# Mutational analysis of a nanobody designed against TsaE

The target was the tRNA threonylcarbamoyladenosine biosynthesis protein TsaE from Campylobacterota.

Target sequence: MEVVAPLVDVESVAKSVIASVRKSAGESAVILLYGELAAGKTTLVSKIVELLGGGVATSPTFSLQQCYGAKLFHYDFYRVDFEEILSLGLIDEFEKSGWHFVEWADKELKVLLLDAGFTLFELNIEASGTKERKYRLKAIDA

Starting nanobody, numbered sequentially along the chain: QVQLVETGGGLVQPGGSLRLSCTASGFTVGDYHMTWYRQAPGKQRELVAVITKDRGYTNYTDSVRGRFTISRDNTKNMVYLQMNSLKPEDTAVYYCNVLGGKSWGQGTQVTVSS

Computed backbone of the complex, before any changes:
């Protein structure tokens, strides 16, 4: 899936992401979000959570994880490294059934999750002109 | 250059124990996140355990948690897997590697059978 859309059209992008993940993953998936600071990662996740009935999303930057009901999980690892993620037991959280949205995953975390057999997607968000974003979602094979 | 040699496998009865060793050459194990994997016949290779490079934090797949212990000795450039309370489903060839490594050793066969 690849879409160029204005920032105001984030809902249509969110619907496309939901449809693409459902087609490939079923009940459980890990979605790694890439993009520079202020690229719209958190805004997109918030819209997805809202559309899936999870209510109003809040940023997990300081709490590392936010849960929305039993099946939606949002992580922000901007402030922690791979060793800290393991020390806090956060890898075990990815085994919970549902969709896991991860901001700021490093390379080591991606490799570990692939090797452990998790279903992964990468979602890249990049600027496209002054008021648009290019969104690209791809499934990652183990 | 880079070599990984796994030893310590064998035939053991259910409930038994084995200690696997991984001898690394061409790099320093303490500079990398080190892993153990296993592969049963006809199955995909699966992650078993990881130990982090600097602080040595560990994690395990659910099926071995509480039974297996990964460790390392940086002075000997070795990684270990202590395997206790072995079950028939632990039967596999076991491999060590760096996390994300593409070069594999021969592995060591573990067989748990009566």
């Amino acid at each position: 899936m690849e879409v160029v859309a204005p920032l105001v059209d984030v809902e249509s992008v969110a619907k496309s992401v939901i449809a693409s993940v459902r087609k490939s993953a079923g009940e459980s998936a890990v979605i790694l979000l890439y993009g520079e600071l202020a690229a719209g990662k958190t805004t997109l996740v918030s819209k997805i959570v809202e559309l899936l009935g999870g209510g109003v999303a809040t940023s997990p930057t300081f709490s590392l994880q936010q849960c929305y009901g039993a099946k939606l999980f949002h992580y922000d690892f901007y402030r922690v490294d791979f060793e800290e993620i393991l020390s806090l037991g956060l890898i075990d959280e990815f085994e919970k059934s549902g969709w896991h949205f991860v901001e700021w995953a490093d390379k080591e975390l991606k490799v570990l999750l692939l090797d452990a057999g998790f279903t992964l997607f990468e979602l890249n968000i990049e600027a496209s002109g002054t008021k648009e974003r290019k969104y690209r979602l791809k499934a990652i094979d183990a | 250059q880079v070599q990984l040699v796994e030893t310590g496998g064998g035939l053991v009865q259910p409930g038994g124990s084995l200690r696997l060793s991984c001898t690394a050459s061409g790099f320093t194990v303490g500079d990398y996140h080190m892993t153990w994997y296993r592969q049963a016949p006809g199955k995909q290779r699966e992650l078993v355990a990881v130990i982090t490079k600097d602080r040595g934090y560990t994690n395990y797949t659910d099926s071995v948690r509480g039974r297996f212990t990964i460790s390392r000795d940086n002075t000997k450039n070795m990684v270990y897997l202590q395997m206790n309370s072995l079950k028939p489903e632990d039967t596999a060839v076991y491999y060590c590697n760096v996390l994300g490594g593409k070069s594999w050793g021969q592995g060591t066969q573990v067989t748990v059978s009566s």

All structures and binding effects came from computation rather than experiment.

## Design 1

Mutating the nanobody from H to R at position 33, Y to S at position 57 and G to L at position 100 was predicted to diminish binding sharply. In the starting template, binder H33 (CDR1) lay against target F82 and E108, Y57 (CDR2) against target E83 and S87, and G100 (CDR3) grazed target V111 and D115. The variant could not be placed reliably, and the template was kept.

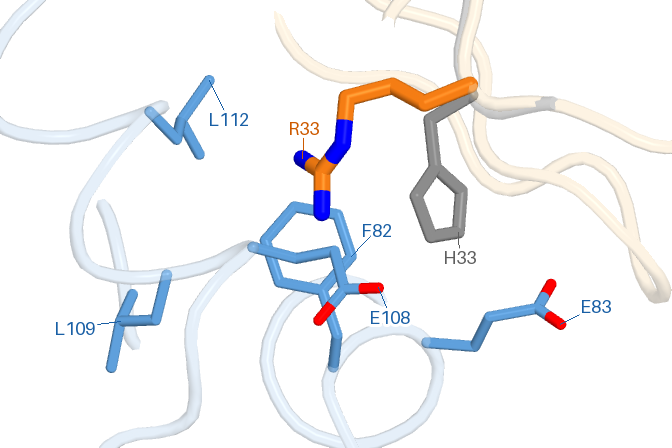
H to R at position 33, overlaid on the template pose (old side chain gray, new orange), with target F82, E83 and E108 in blue. The close-ups each come from a single predicted structure, whose polar contacts are dashed; only those that persist from model to model count as bonds in the text.

## Design 2

Three CDR2 mutations, R to S at position 55, G to L at position 56 and Y to D at position 57, were predicted to diminish binding greatly. All three original residues touched target E83, G56 only lightly. No dependable complex emerged; aspartate may have been a poor substitute for an aromatic ring beside that acidic residue.

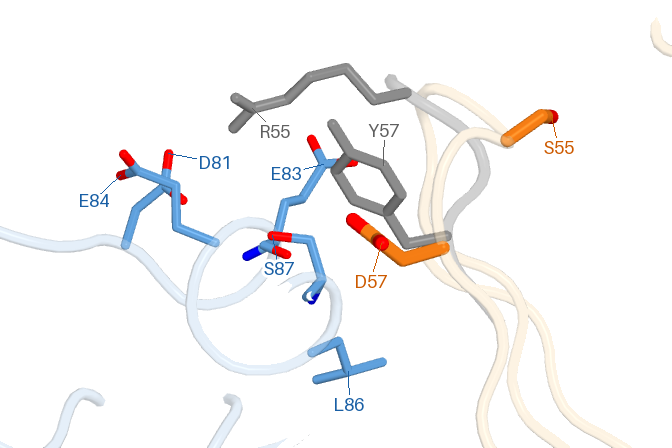
Y to D at position 57 and R to S at position 55, overlaid on the template pose near target D81, E83 and S87.

## Design 3

Changing L to F at position 99 was predicted to diminish binding severely. Leucine had nestled among target F82, E108, V111 and L112. The variant's placement was uncertain, but a larger, rigid ring plausibly fitted this site less well despite being hydrophobic.

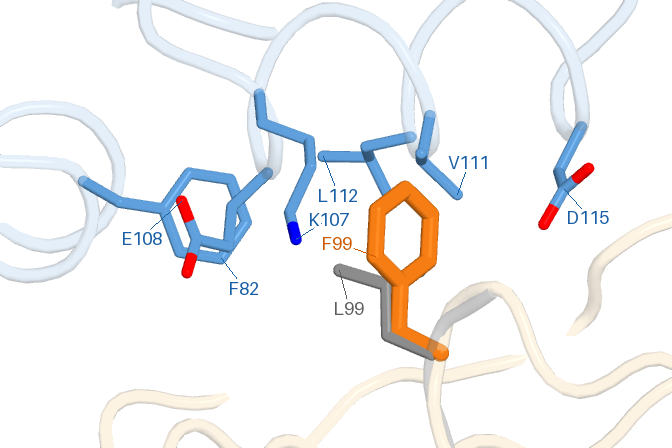
L to F at position 99, overlaid on the template pose among target F82, E108, V111 and L112.

## Design 4

This design combined V to L at position 50, R to Y at position 55 and N to Y at position 59. Predicted binding was greatly diminished. Binder V50 had contacted target L112, N59 had contacted target L86, and R55 had formed salt bridges with target D81 and E83. Without a credible complex, the loss could not be traced to any one mutation.

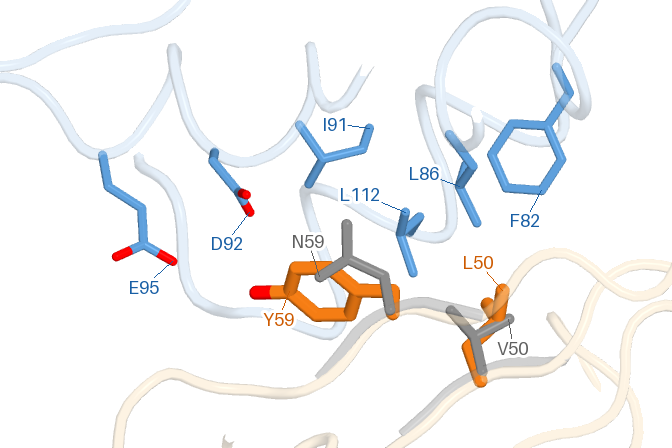
N to Y at position 59 and V to L at position 50, overlaid on the template pose near target L86, I91 and L112.

## Design 5

Together, Y to F at position 57, N to D at position 59 and L to K at position 99 were predicted to diminish binding markedly. No clear binding mode remained. Charges now occupied positions that had faced target L86, F82, V111 and L112, where burying them would probably be costly.

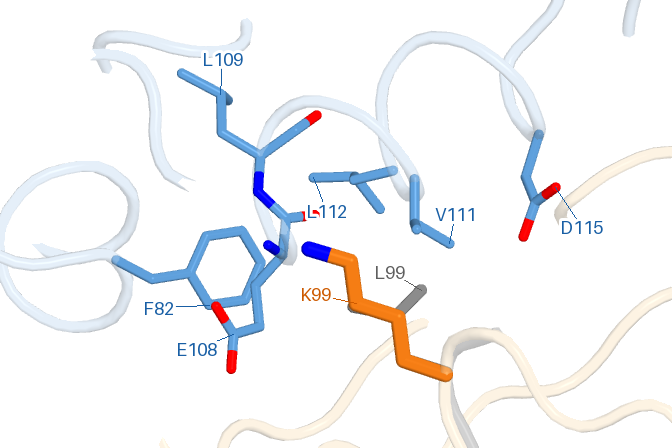
L to K at position 99, overlaid on the template pose beside target F82, V111 and L112.

## Design 6

With H to V at position 33, T to K at position 52 and R to K at position 55, predicted binding diminished steeply. Binder T52 had rested against target F82 and hydrogen-bonded to E83, with H33 and R55 contacting the same patch. A long lysine may not have fitted in place of threonine, although no reliable structure supported this inference.

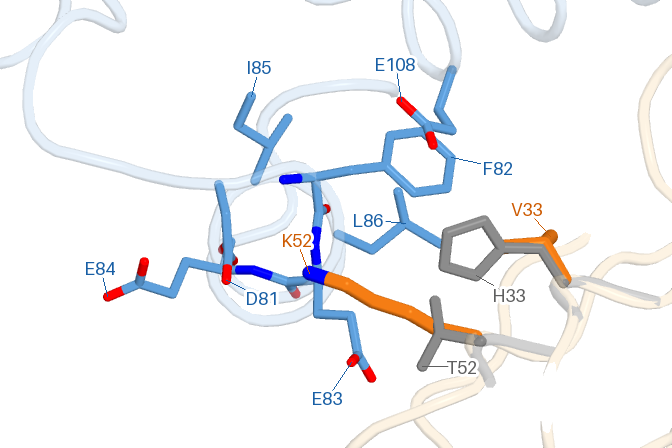
T to K at position 52 and H to V at position 33, overlaid on the template pose near target F82, E83 and E108.

## Design 7

The combination of D to K at position 54, R to G at position 55 and N to Y at position 59 was predicted to boost binding, and it became the template. Binder Y59 kept the contact with target L86, reached I91 and L112, and hydrogen-bonded to E95. K54 removed a negative charge near target E83, while G55 gave up the arginine's salt bridges; both retained backbone hydrogen bonds to E83.

Nearby, binder K53 gained a backbone hydrogen bond to target E83, H33 now touched E83, and T52 reached target L86. Binder L47 and L99 lost contact with target L112, as did Y57 with E83. Broader hydrophobic coverage at position 59 and reduced repulsion may both have helped, but neither was isolated, and Y59 had also been present in design 4.

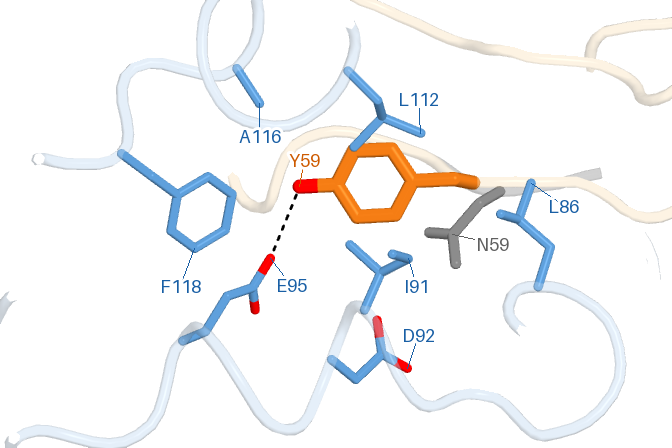
N to Y at position 59, with target L86, I91, E95 and L112.

## Design 8

Mutations of T to S at position 52, Y to N at position 59 and G to Q at position 100 were predicted to diminish binding strongly. The variant had no well-defined placement. The smaller side chains probably sacrificed packing, at position 52 against target F82 and L86 and at position 59 against I91 and L112. Binder G100 had only brushed target V111.

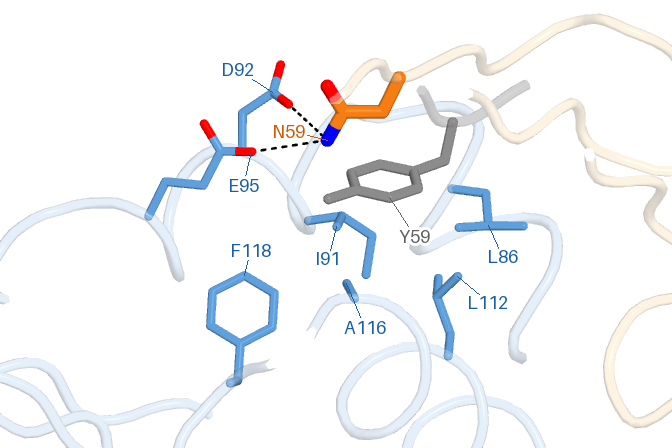
Y to N at position 59, with target L86, I91 and L112.

## Design 9

Introducing T to F at position 52, K to L at position 53 and Y to F at position 57 left predicted binding much diminished. Binder T52 and the K53 backbone had hydrogen-bonded to target E83, while Y57 covered target L86 and S87. The new contacts were uncertain, but F52 lacked threonine's hydroxyl and may have crowded the loop.

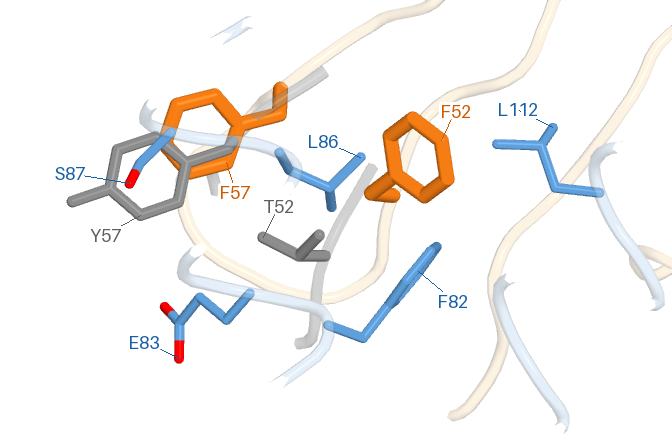
T to F at position 52 and Y to F at position 57, with target F82, E83, L86 and S87.

## Design 10

A single mutation, K to E at position 53, was predicted to boost binding and was carried into the template. Both residues hydrogen-bonded to target E83 through the backbone, an interaction that requires no particular side-chain charge. The unchanged contacts did not explain the gain.

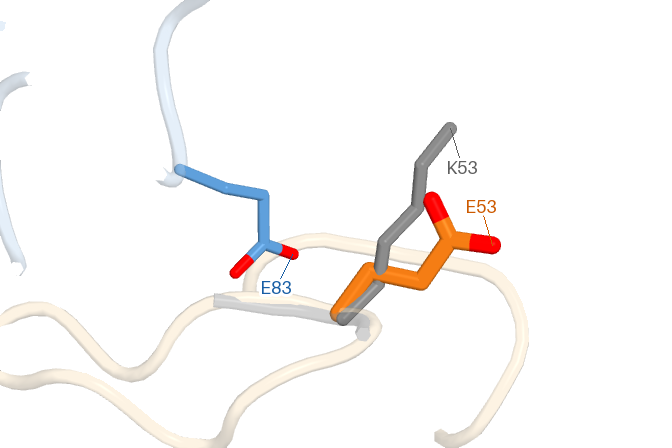
K to E at position 53, beside target E83.

## Design 11

This design carried Y to N at position 32, K to D at position 54 and Y to N at position 59. These were predicted to diminish binding heavily. Binder Y32 had made no consistent target contact. Although the complex was unresolved, the two reversions may have restored repulsion with target E83 and forfeited the ring's contacts with I91, E95 and L112.

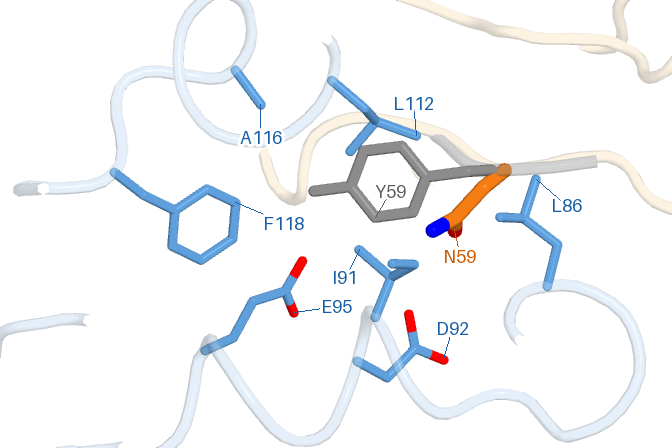
Y to N at position 59, overlaid on the template pose near target I91, E95 and L112.

## Design 12

On its own, G to Y at position 55 was predicted to diminish binding sharply. The nanobody adopted a different pose: glycine's backbone hydrogen bond to target E83 disappeared, and tyrosine lay against target D92 and E95. Because arginine had also supported that bond, the bulky ring seemed a likelier cause than a strict need for glycine.

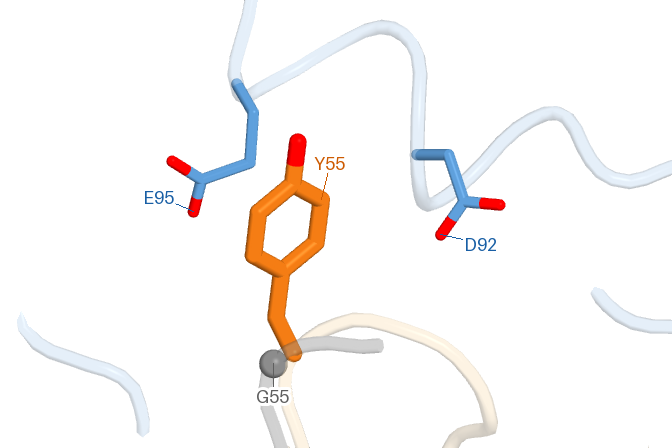
G to Y at position 55, with the template overlaid on the new pose near target D92 and E95.

## Design 13

After T to K at position 52, E to D at position 53 and L to R at position 99, predicted binding was severely diminished. Binder T52 and L99 had both touched target F82. No trustworthy arrangement was found, possibly because long, charged side chains suited this partly hydrophobic surface poorly despite the acidic residues nearby.

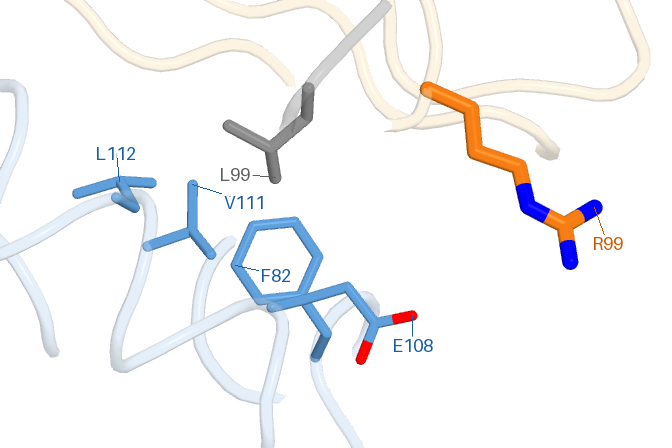
L to R at position 99, overlaid on the template pose among target F82, E108 and V111.

## Design 14

Combining H to R at position 33, V to F at position 50 and Y to I at position 59 was predicted to diminish binding greatly. Binder H33 had met target F82 and E83, and V50 had met target L112. Larger replacements may have crowded these sites, and isoleucine could not reproduce tyrosine's hydrogen bond to target E95. The variant's own contacts remained undetermined.

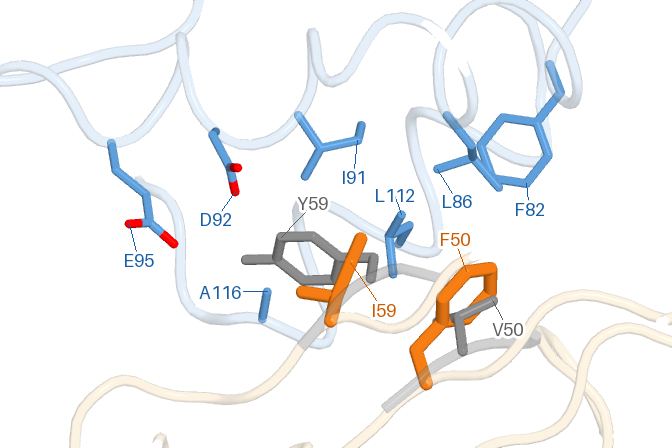
Y to I at position 59 and V to F at position 50, with target F82, L86, I91 and L112.

## Design 15

The lone mutation Y to D at position 59 strongly diminished predicted binding. No convincing complex was obtained. Aspartate presumably could not cover target L86, I91 and L112 as the ring had, and its charge may have been repelled by target E95.

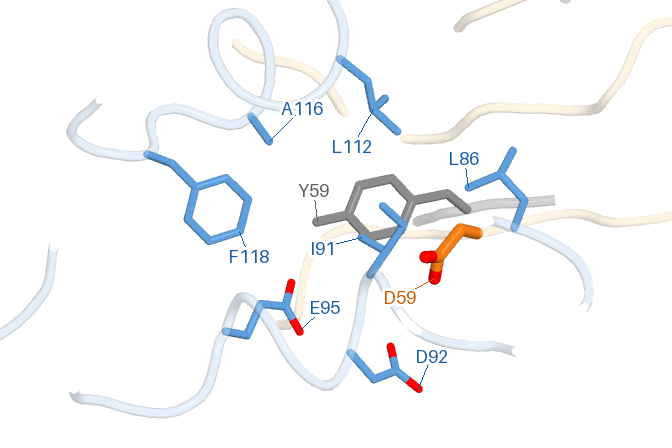
Y to D at position 59, with target L86, I91, D92 and E95.

## Design 16

Jointly, Y to N at position 32, Y to W at position 59 and K to T at position 102 were predicted to boost binding, and all were retained. Binder W59 lost the hydrogen bond to target E95 but kept L86, I91 and L112 and reached A116. Binder V50 also gained contact with target F82. Positions 32 and 102 made no lasting target contact before or after, so the broader indole was a plausible contributor, though it was not tested alone.

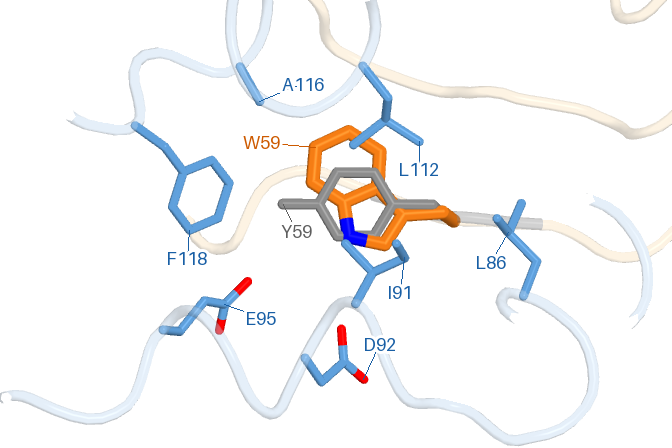
Y to W at position 59, with target L86, I91, L112 and A116.

## Final design and target preferences

Design 16 was the best overall, with predicted binding far above that of the starting nanobody. It differed from the start by N32, E53, K54, G55, W59 and T102.

Final sequence: QVQLVETGGGLVQPGGSLRLSCTASGFTVGDNHMTWYRQAPGKQRELVAVITEKGGYTWYTDSVRGRFTISRDNTKNMVYLQMNSLKPEDTAVYYCNVLGGTSWGQGTQVTVSS

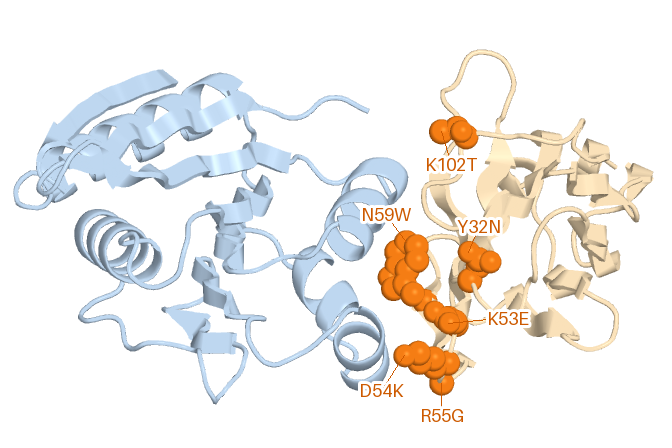
The final complex, with the target pale blue, the binder pale orange and side chains differing from the start as orange spheres.

The predictions favored a large aromatic residue at binder position 59 over target L86, I91, L112 and A116, together with a CDR2 loop that held target E83 through T52 and the backbone of positions 53 to 55. Aliphatic V50 and L99 joined H33 around target F82, and Y57 covered target L86 and S87. In the framework, which was not varied, Y37 and L47 hydrogen-bonded to target D115, and R65 formed salt bridges with target D92 and E95.

The clearest substitutions to avoid, each disfavored on its own, were F99, Y55 and D59. Evidence against bulky or charged residues at position 52, larger residues at 50, aspartate at 54 and positive charge at 99 came only from combined mutations. Overall, the predictions favored well-fitted hydrophobic side chains and backbone hydrogen bonds over simply adding positive charge against this acidic site.